# Side-chain replacements in a nanobody against PZ12b

The target was PZ12b, from Campylobacterales.

Target sequence: MLTIETSKKFDKDLKILVKNGFDLKLLYKVVGNLATEQPLEPKYKDHPLKGDLKDFRECHLKPDLLLVCQIKKQENTLFLVRLGSHSELF

Starting nanobody, numbered sequentially along the chain: EVQLVESGGGLVQPGRSLTLSCAASGFTVSGFITGWYRQAPGKQRELVAAILSRFPGYADSVKGRFTISRDNAKNSIYLQMNSLRPEDTALYYCARGIRMFEEPTAEYWGQGTQVTVSS

The predicted pose of the binder on its target:
């Protein structure tokens, strides 16, 4: 199982979402599956990012709620980078 | 070796409070989704609360009454249970590697601590 770490920016992203009523259960399901390296259901559209972000992955918790993360295999770590809408993150 | 040791269970009257503790060893609690499941007699094990970093999540049945917390210095997880009801009677398990919305699965479990709420 991968160890979970979060960026400072992810923590700020999530704090705002929780203040606005975001259901943490959805995040825990997706992060739990990623940390155990279990396949995500197709609706989460988990895929590698391209170009300058090629070392990162994106999951769609909702159609316009994106989790950006990185799997650092050498460090046995799932690093949570950002959480937000496409316009907020890109 | 991963170990999870629960304590703090007991017999209490309805409306009272208890604090459960879970001492973890063999891993750092801050690096995992950790928390509490419970199992009442004749029922399936159910998620009660989980915590990632400083962000707790709760089952609807306990929201507003229970509070999960973590002490990284003691490598321990706590469950503060307020306004206890007879339906909270169960064996409470500390767990690591929690997935909240699929089958009640976790990577590791403690042996459990009994909470009994009765007049």
């Amino acid at each position: 199982m991968l160890t979970i770490e979060t960026s400072k920016k992810f923590d700020k992203d999530l704090k705002i979402l929780v203040k606005n009523g975001f259901d943490l259960k959805l995040l825990y399901k997706v992060v739990g599956n990623l940390a155990t390296e279990q396949p995500l259901e197709p609706k989460y559209k988990d895929h590698p990012l391209k170009g300058d972000l090629k070392d990162f992955r994106e999951c769609h918790l909702k159609p316009d709620l994106l989790l950006v993360c990185q799997i650092k295999k050498q460090e046995n770590t799932l690093f949570l980078v950002r959480l937000g809408s496409h316009s907020e993150l890109f | 070796e991963v170990q999870l040791v629960e304590s703090g269970g007991g017999l209490v009257q309805p409306g009272r409070s208890l604090t459960l503790s879970c001492a973890a060893s063999g891993f750092t609690v801050s690096g995992f989704i950790t928390g509490w499941y419970r199992q009442a007699p004749g029922k399936q094990r159910e998620l009660v609360a989980a915590i990632l970093s400083r962000f707790p999540g709760y089952a609807d049945s306990v929201k507003g009454r229970f509070t999960i917390s973590r002490d990284n210095a003691k490598n321990s997880i706590y469950l503060q249970m307020n306004s206890l009801r007879p339906e909270d009677t169960a064996l409470y398990y500390c767990a690591r590697g929690i997935r909240m919305f699929e089958e009640p699965t976790a990577e590791y479990w403690g042996q459990g601590t009994q909470v009994t709420v009765s007049s």

All structures and effects on binding were computed, not measured, and may be mistaken.

## Round 1: Phe32Trp

The starting nanobody served as the first template, the best design so far on which each replacement was made. It could not be placed reliably on the target, so Phe32, in its CDR1 loop, had no known partners. Enlarging this residue to tryptophan was predicted to diminish binding. The variant's placement was also uncertain, leaving the loss unexplained, and Phe32 stayed.

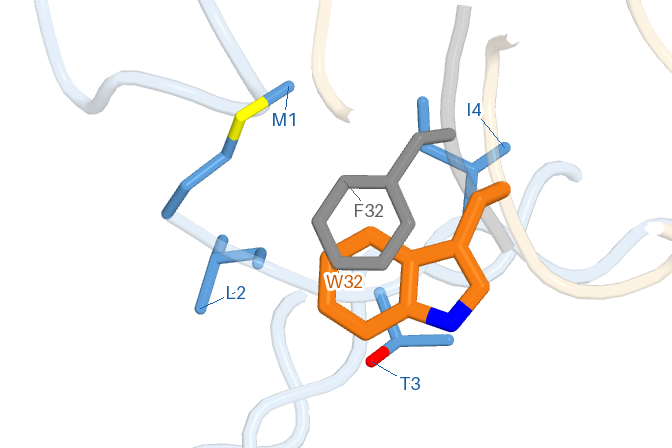
Phe32Trp with the target's Met1, Leu2, Thr3 and Ile4; close-ups show the old side chain in gray, the new one in orange and target residues in blue. Here and below, any dashes link polar atoms that lie close in one sampled model; some don't hold up in repeat predictions, and the text doesn't count them.

## Round 2: Ile33Thr and Tyr58Asp

Ile33 in CDR1 became threonine and Tyr58 in CDR2 became aspartate; neither old residue had assignable contacts. The double variant was a poorer predicted binder and was set aside. Both replacements removed nonpolar surface, but without a dependable model or separate tests, neither could be blamed.

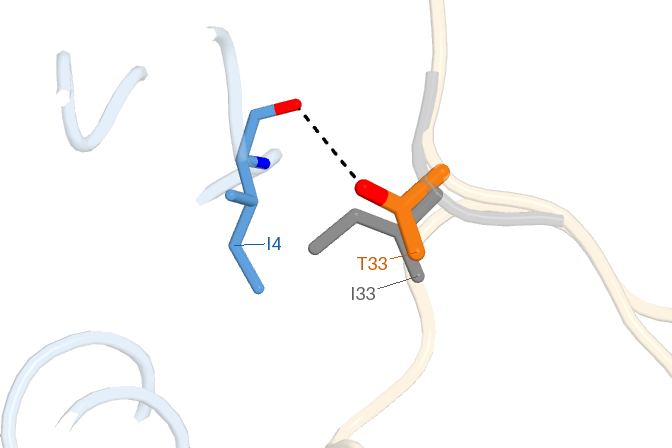
Ile33Thr and the target's Ile4, with the old binder superimposed on the new pose.

## Round 3: Phe101Tyr

Tyrosine added a hydroxyl to the ring of Phe101, a CDR3 residue whose partners were undetermined. Predicted binding was essentially unchanged. The complex remained ill defined, and the template kept phenylalanine.

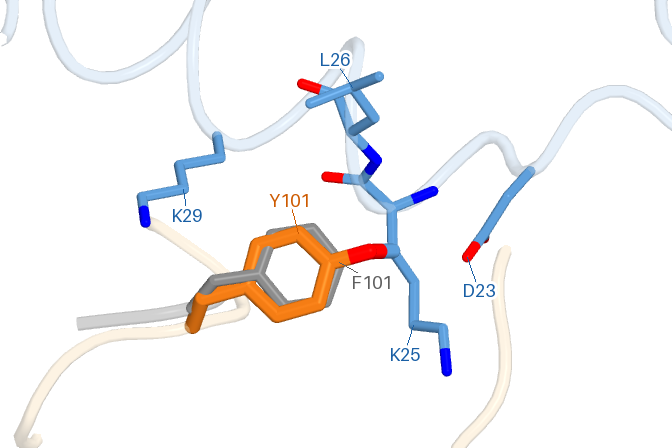
Phe101Tyr with the target's Asp23, Lys25, Leu26 and Lys29.

## Round 4: Leu52Tyr

Leu52 in CDR2, also without established contacts, gave way to the larger, aromatic tyrosine. This replacement was expected to hurt and was dropped. No trustworthy interface emerged to show why.

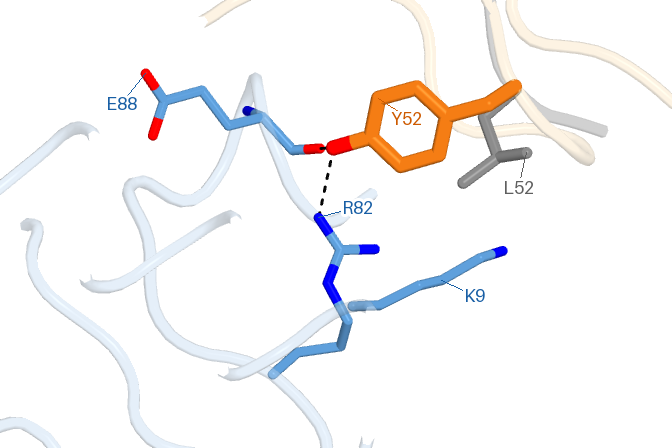
Leu52Tyr with the target's Lys9, Arg82 and Glu88, the old binder overlaid on the new pose.

## Round 5: Pro56Tyr

Tyrosine replaced Pro56 in CDR2, whose position against the target was unknown. The variant was predicted to bind worse, so proline remained. Its binding mode was too uncertain to supply a reason.

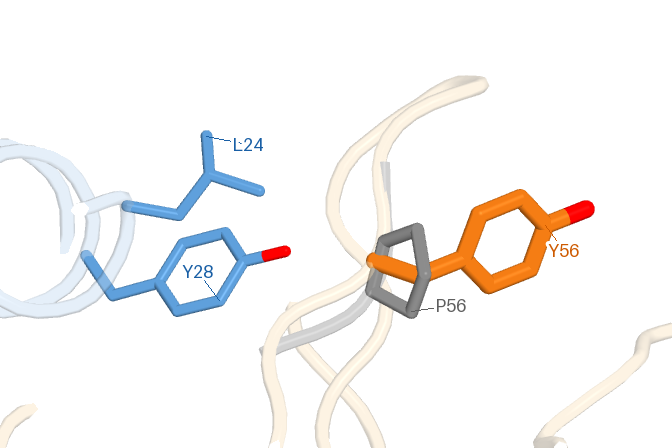
Pro56Tyr with the target's Leu24 and Tyr28.

## Round 6: Arg99Trp

Arg99 in CDR3 had no identifiable partner when its positively charged side chain was exchanged for tryptophan. The exchange was expected neither to help nor to hurt appreciably. The nanobody still lacked a settled orientation, and arginine was retained.

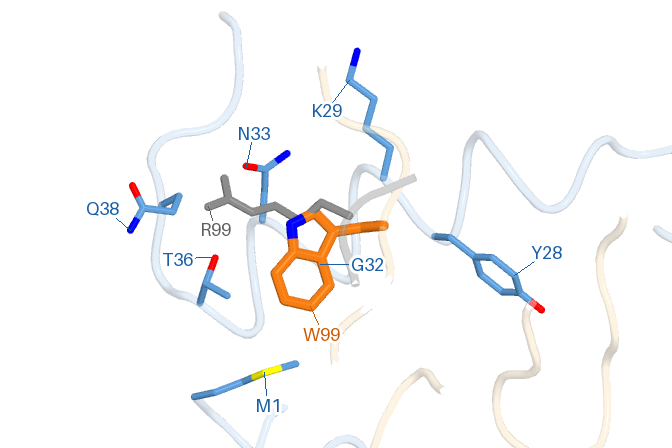
Arg99Trp with target residues including Tyr28, Lys29, Gly32, Asn33 and Thr36.

## Round 7: Phe55Met

Flexible methionine took the place of Phe55 in CDR2, whose contacts were likewise unresolved. The result was a poorer predicted binder and was not carried forward. The aromatic ring may have offered something that methionine could not, though no reliable contacts supported that reading in this round.

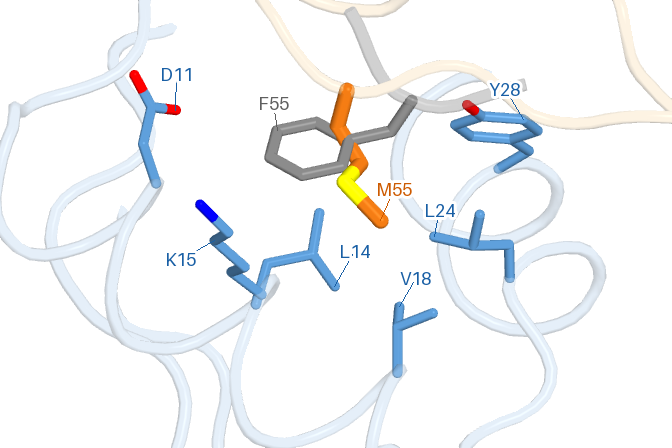
Phe55Met with the target's Asp11, Leu14, Lys15, Val18, Leu24 and Tyr28.

## Round 8: Phe32Arg and Phe101Tyr

Two binder phenylalanines without defined partners changed together, Phe32 to arginine and Phe101 to tyrosine. The pair was predicted to diminish binding and was discarded. The interface stayed unresolved, but since Phe101Tyr alone had been neutral, Phe32Arg was the likelier cause. Together with round 1, this suggested that position 32 preferred phenylalanine to a bulkier or charged residue.

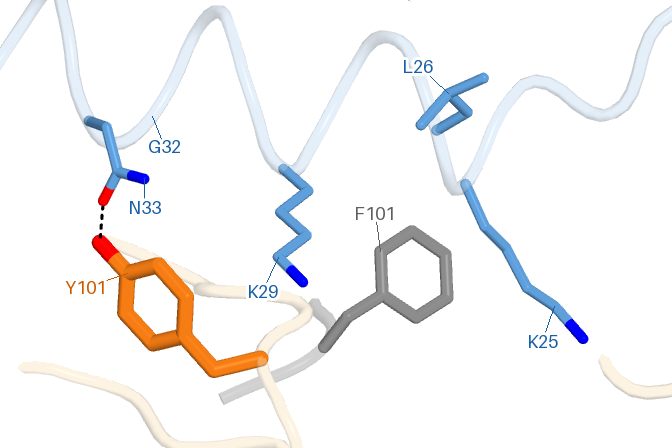
Phe101Tyr with the target's Lys25, Leu26, Lys29, Gly32 and Asn33.

## Round 9: Glu107Asp

Glu107 in CDR3, with no assignable contacts, was shortened by one methylene to aspartate. The variant was a far better predicted binder and became the template. The nanobody now took up a credible position, with Asp107 resting against the target's Met1. Because the charge was conserved, the gain probably came from geometry: the shorter side chain may have fitted better beside the start of the target chain, or favored a suitable CDR3 shape.

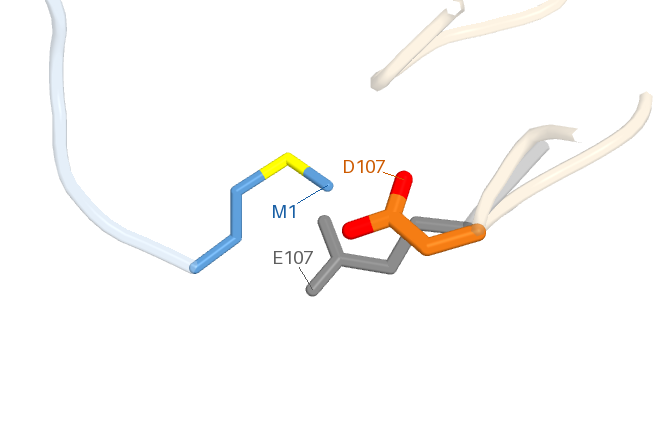
Glu107Asp with the target's Met1.

## Round 10: Ile51Gly and Phe101Asp

Ile51 in CDR2, which only grazed the target's Tyr28, became glycine. Phe101, which lay against the target's helical residues Lys25 and Tyr28, became aspartate. Together the replacements were predicted to boost binding greatly, and both entered the template.

Asp101 formed a hydrogen bond with the target's Asn33. Gly51 stayed at the fringe of the target's Tyr28, and the binder's Ala50 lost its contact with that ring. A carboxylate is a good acceptor for an asparagine amide, and glycine may have let CDR2 relax, but neither replacement was tested alone, so the credit could not be divided.

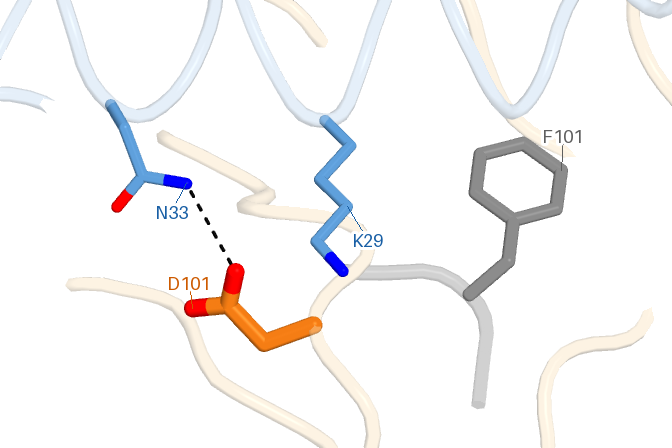
Phe101Asp with the target's Lys29 and Asn33, the old binder superimposed on the new pose.

## Round 11: Phe55Ile

Isoleucine replaced Phe55, which in this template nestled among the target's Asp11, Leu14, Lys15 and Leu24 while its backbone hydrogen-bonded to the target's Tyr28. The variant was predicted to bind far worse and was rejected.

Ile55 held on to only Leu14 and Lys15, and the hydrogen bond disappeared. Elsewhere, the binder's Ala50 regained the target's Tyr28, while Arg99 parted from the target's Asn33. A broad, flat ring apparently bridged this helical surface as a short, branched side chain could not. Methionine's earlier result also implied that being nonpolar was not enough.

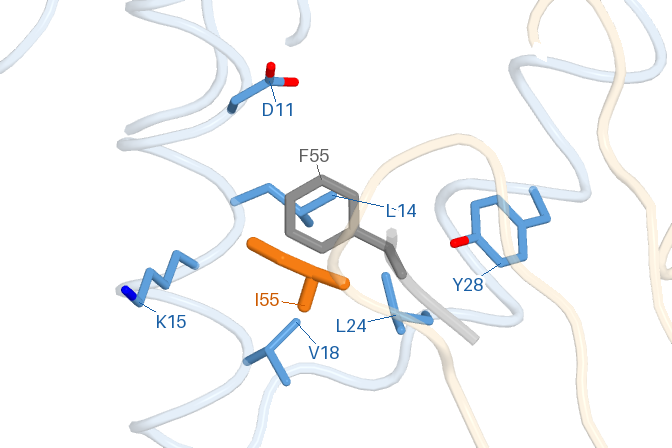
Phe55Ile with the target's Asp11, Leu14, Lys15, Val18, Leu24 and Tyr28.

## Round 12: Gly57Tyr

Gly57 in CDR2, in marginal contact with the target's Leu24, was changed to tyrosine. This was expected to help, and the variant became the template. Tyr57 lay against the target's Leu24, Lys25 and Tyr28. Its ring probably covered a helix face that glycine had left open, where a leucine, a lysine's hydrocarbon stem and another aromatic ring offered nonpolar surface.

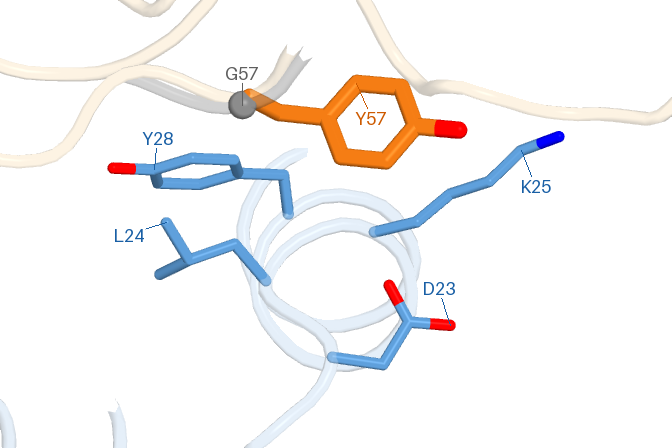
Gly57Tyr with the target's Asp23, Leu24, Lys25 and Tyr28.

## Round 13: Gly97Ile

Gly97 in CDR3, which just brushed the target's Met1, became isoleucine. The replacement was predicted to diminish binding sharply, and glycine was kept. Ile97 engaged Met1 no more than before, while the binder's Ile33 lost the target's Val31 and Tyr57 lost the target's Leu24 and Tyr28. These losses in other loops suggested that bulk at the base of CDR3 shifted the wider binding surface.

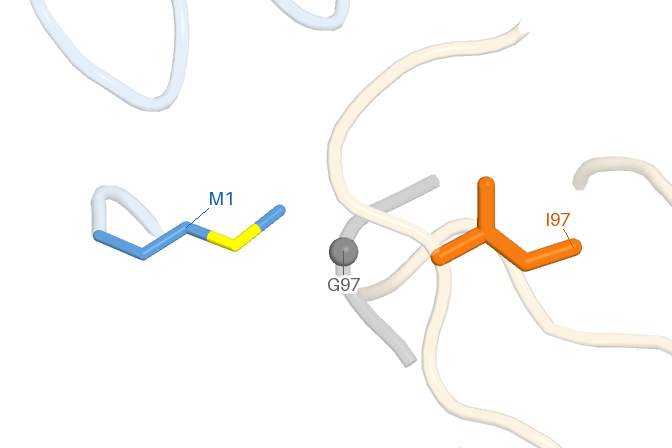
Gly97Ile with the target's Met1.

## Round 14: Ile98Leu

Ile98 in CDR3, only lightly touching the target's Tyr28 and Gly32, was exchanged for its isomer leucine. The variant was a poorer predicted binder, leaving the template unchanged. Leu98 made the same faint contacts, but neighboring Arg99 no longer pressed against the target's Gly32. Isoleucine's branching close to the backbone may have helped to orient that neighbor.

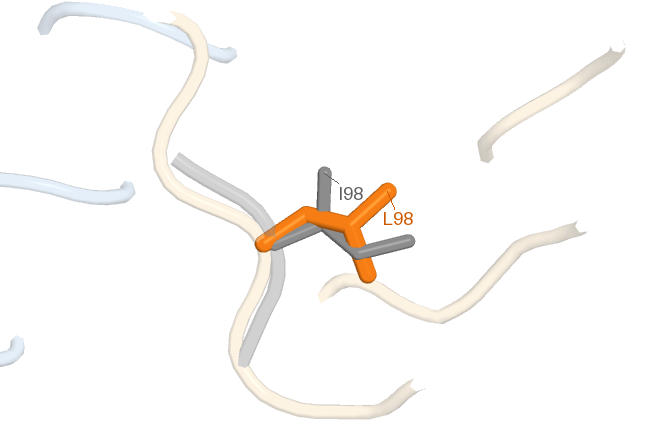
Ile98Leu, with no target residue near enough to be drawn.

## Round 15: Pro56Phe

Phenylalanine replaced Pro56, which scarcely reached the target's Leu24. Predicted binding stayed about level, and the template retained proline. Phe56 was just as peripheral. The binder's Phe55 traded the target's Asp11 for Val18, and Tyr57 slipped off the target's Leu24 and Tyr28. As with tyrosine earlier, a ring here brought no advantage, though the contacts did not explain why these shifts cost so little.

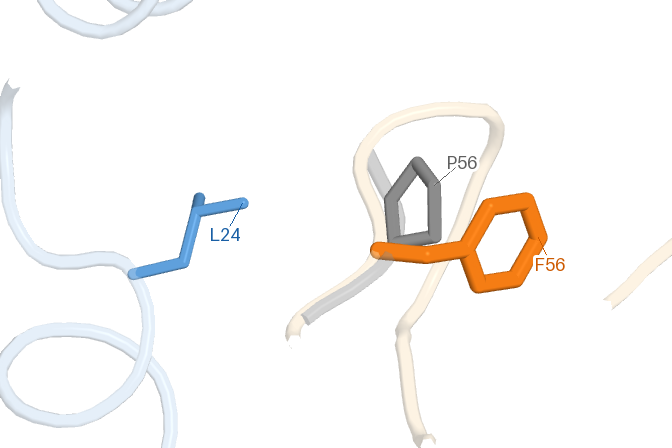
Pro56Phe with the target's Leu24.

## Round 16: Gly97Asp

Gly97, still at the edge of the target's Met1, was changed to aspartate. This variant was predicted to bind worse and was not adopted. Asp97 settled against Met1, but the binder's Asp107 lost its own contact there. The new side chain seemed to displace an existing interaction, which, like the isoleucine result, pointed to little spare room at position 97.

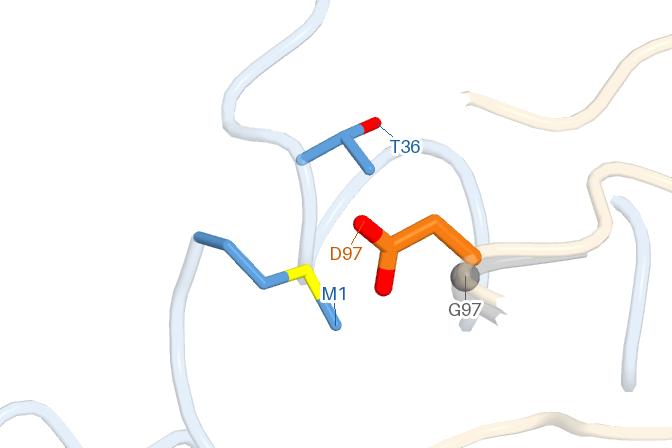
Gly97Asp with the target's Met1 and Thr36.

## The design with Ile51Gly, Gly57Tyr, Phe101Asp and Glu107Asp

The best design overall was the template from round 12. It was a far better predicted binder than the starting nanobody, and its interface was modelled with confidence.

Final sequence: EVQLVESGGGLVQPGRSLTLSCAASGFTVSGFITGWYRQAPGKQRELVAAGLSRFPYYADSVKGRFTISRDNAKNSIYLQMNSLRPEDTALYYCARGIRMDEEPTADYWGQGTQVTVSS

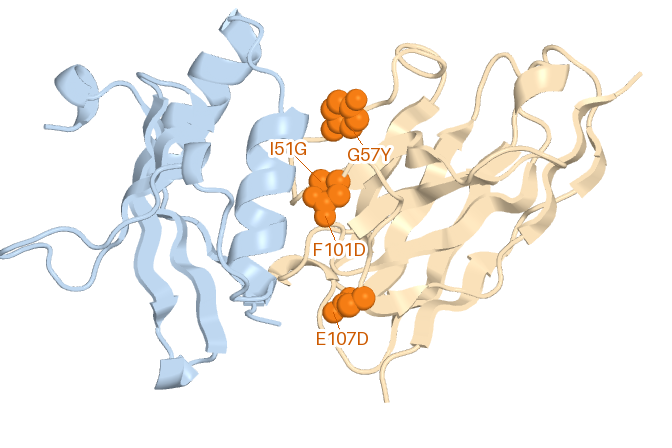
The whole final complex, with the target in pale blue, the binder in pale orange and the side chains that differ from the start as orange spheres.

## What the predictions favored

The predictions favored aromatic and other nonpolar side chains across the target's helices, centered on its Tyr28. In CDR2, Phe55 spanned the target's Asp11, Leu14, Lys15 and Leu24, while Tyr57 covered its Leu24, Lys25 and Tyr28. The binder's Ile33, Leu52 and Met100 also gathered around Tyr28, which hydrogen-bonded to the backbones of Leu52 and Phe55.

Near the start of the target chain, the binder's Gly31 made a backbone-to-backbone hydrogen bond with the target's Ile4, and the target's Met1 was best served by phenylalanine at binder position 32 and the short aspartate at 107. In CDR3, Arg99 lay along the target's Gly32, Asn33 and Thr36, and Asp101, favored in company with Gly51, gave Asn33 a hydrogen-bonding partner.

The changes to avoid in the binder were removing the ring at 55, adding a side chain at 97 and moving the branch at 98, while rings at 56 offered nothing. Tryptophan or arginine at 32, tyrosine at 52 and the Ile33Thr and Tyr58Asp pair were also disfavored, though only in poorly defined complexes. Slight contact with the target did not make a position free to change: replacing glycine was expected to help at 57, where a ring could reach open helix surface, and to hurt at 97, where new side chains disturbed existing contacts.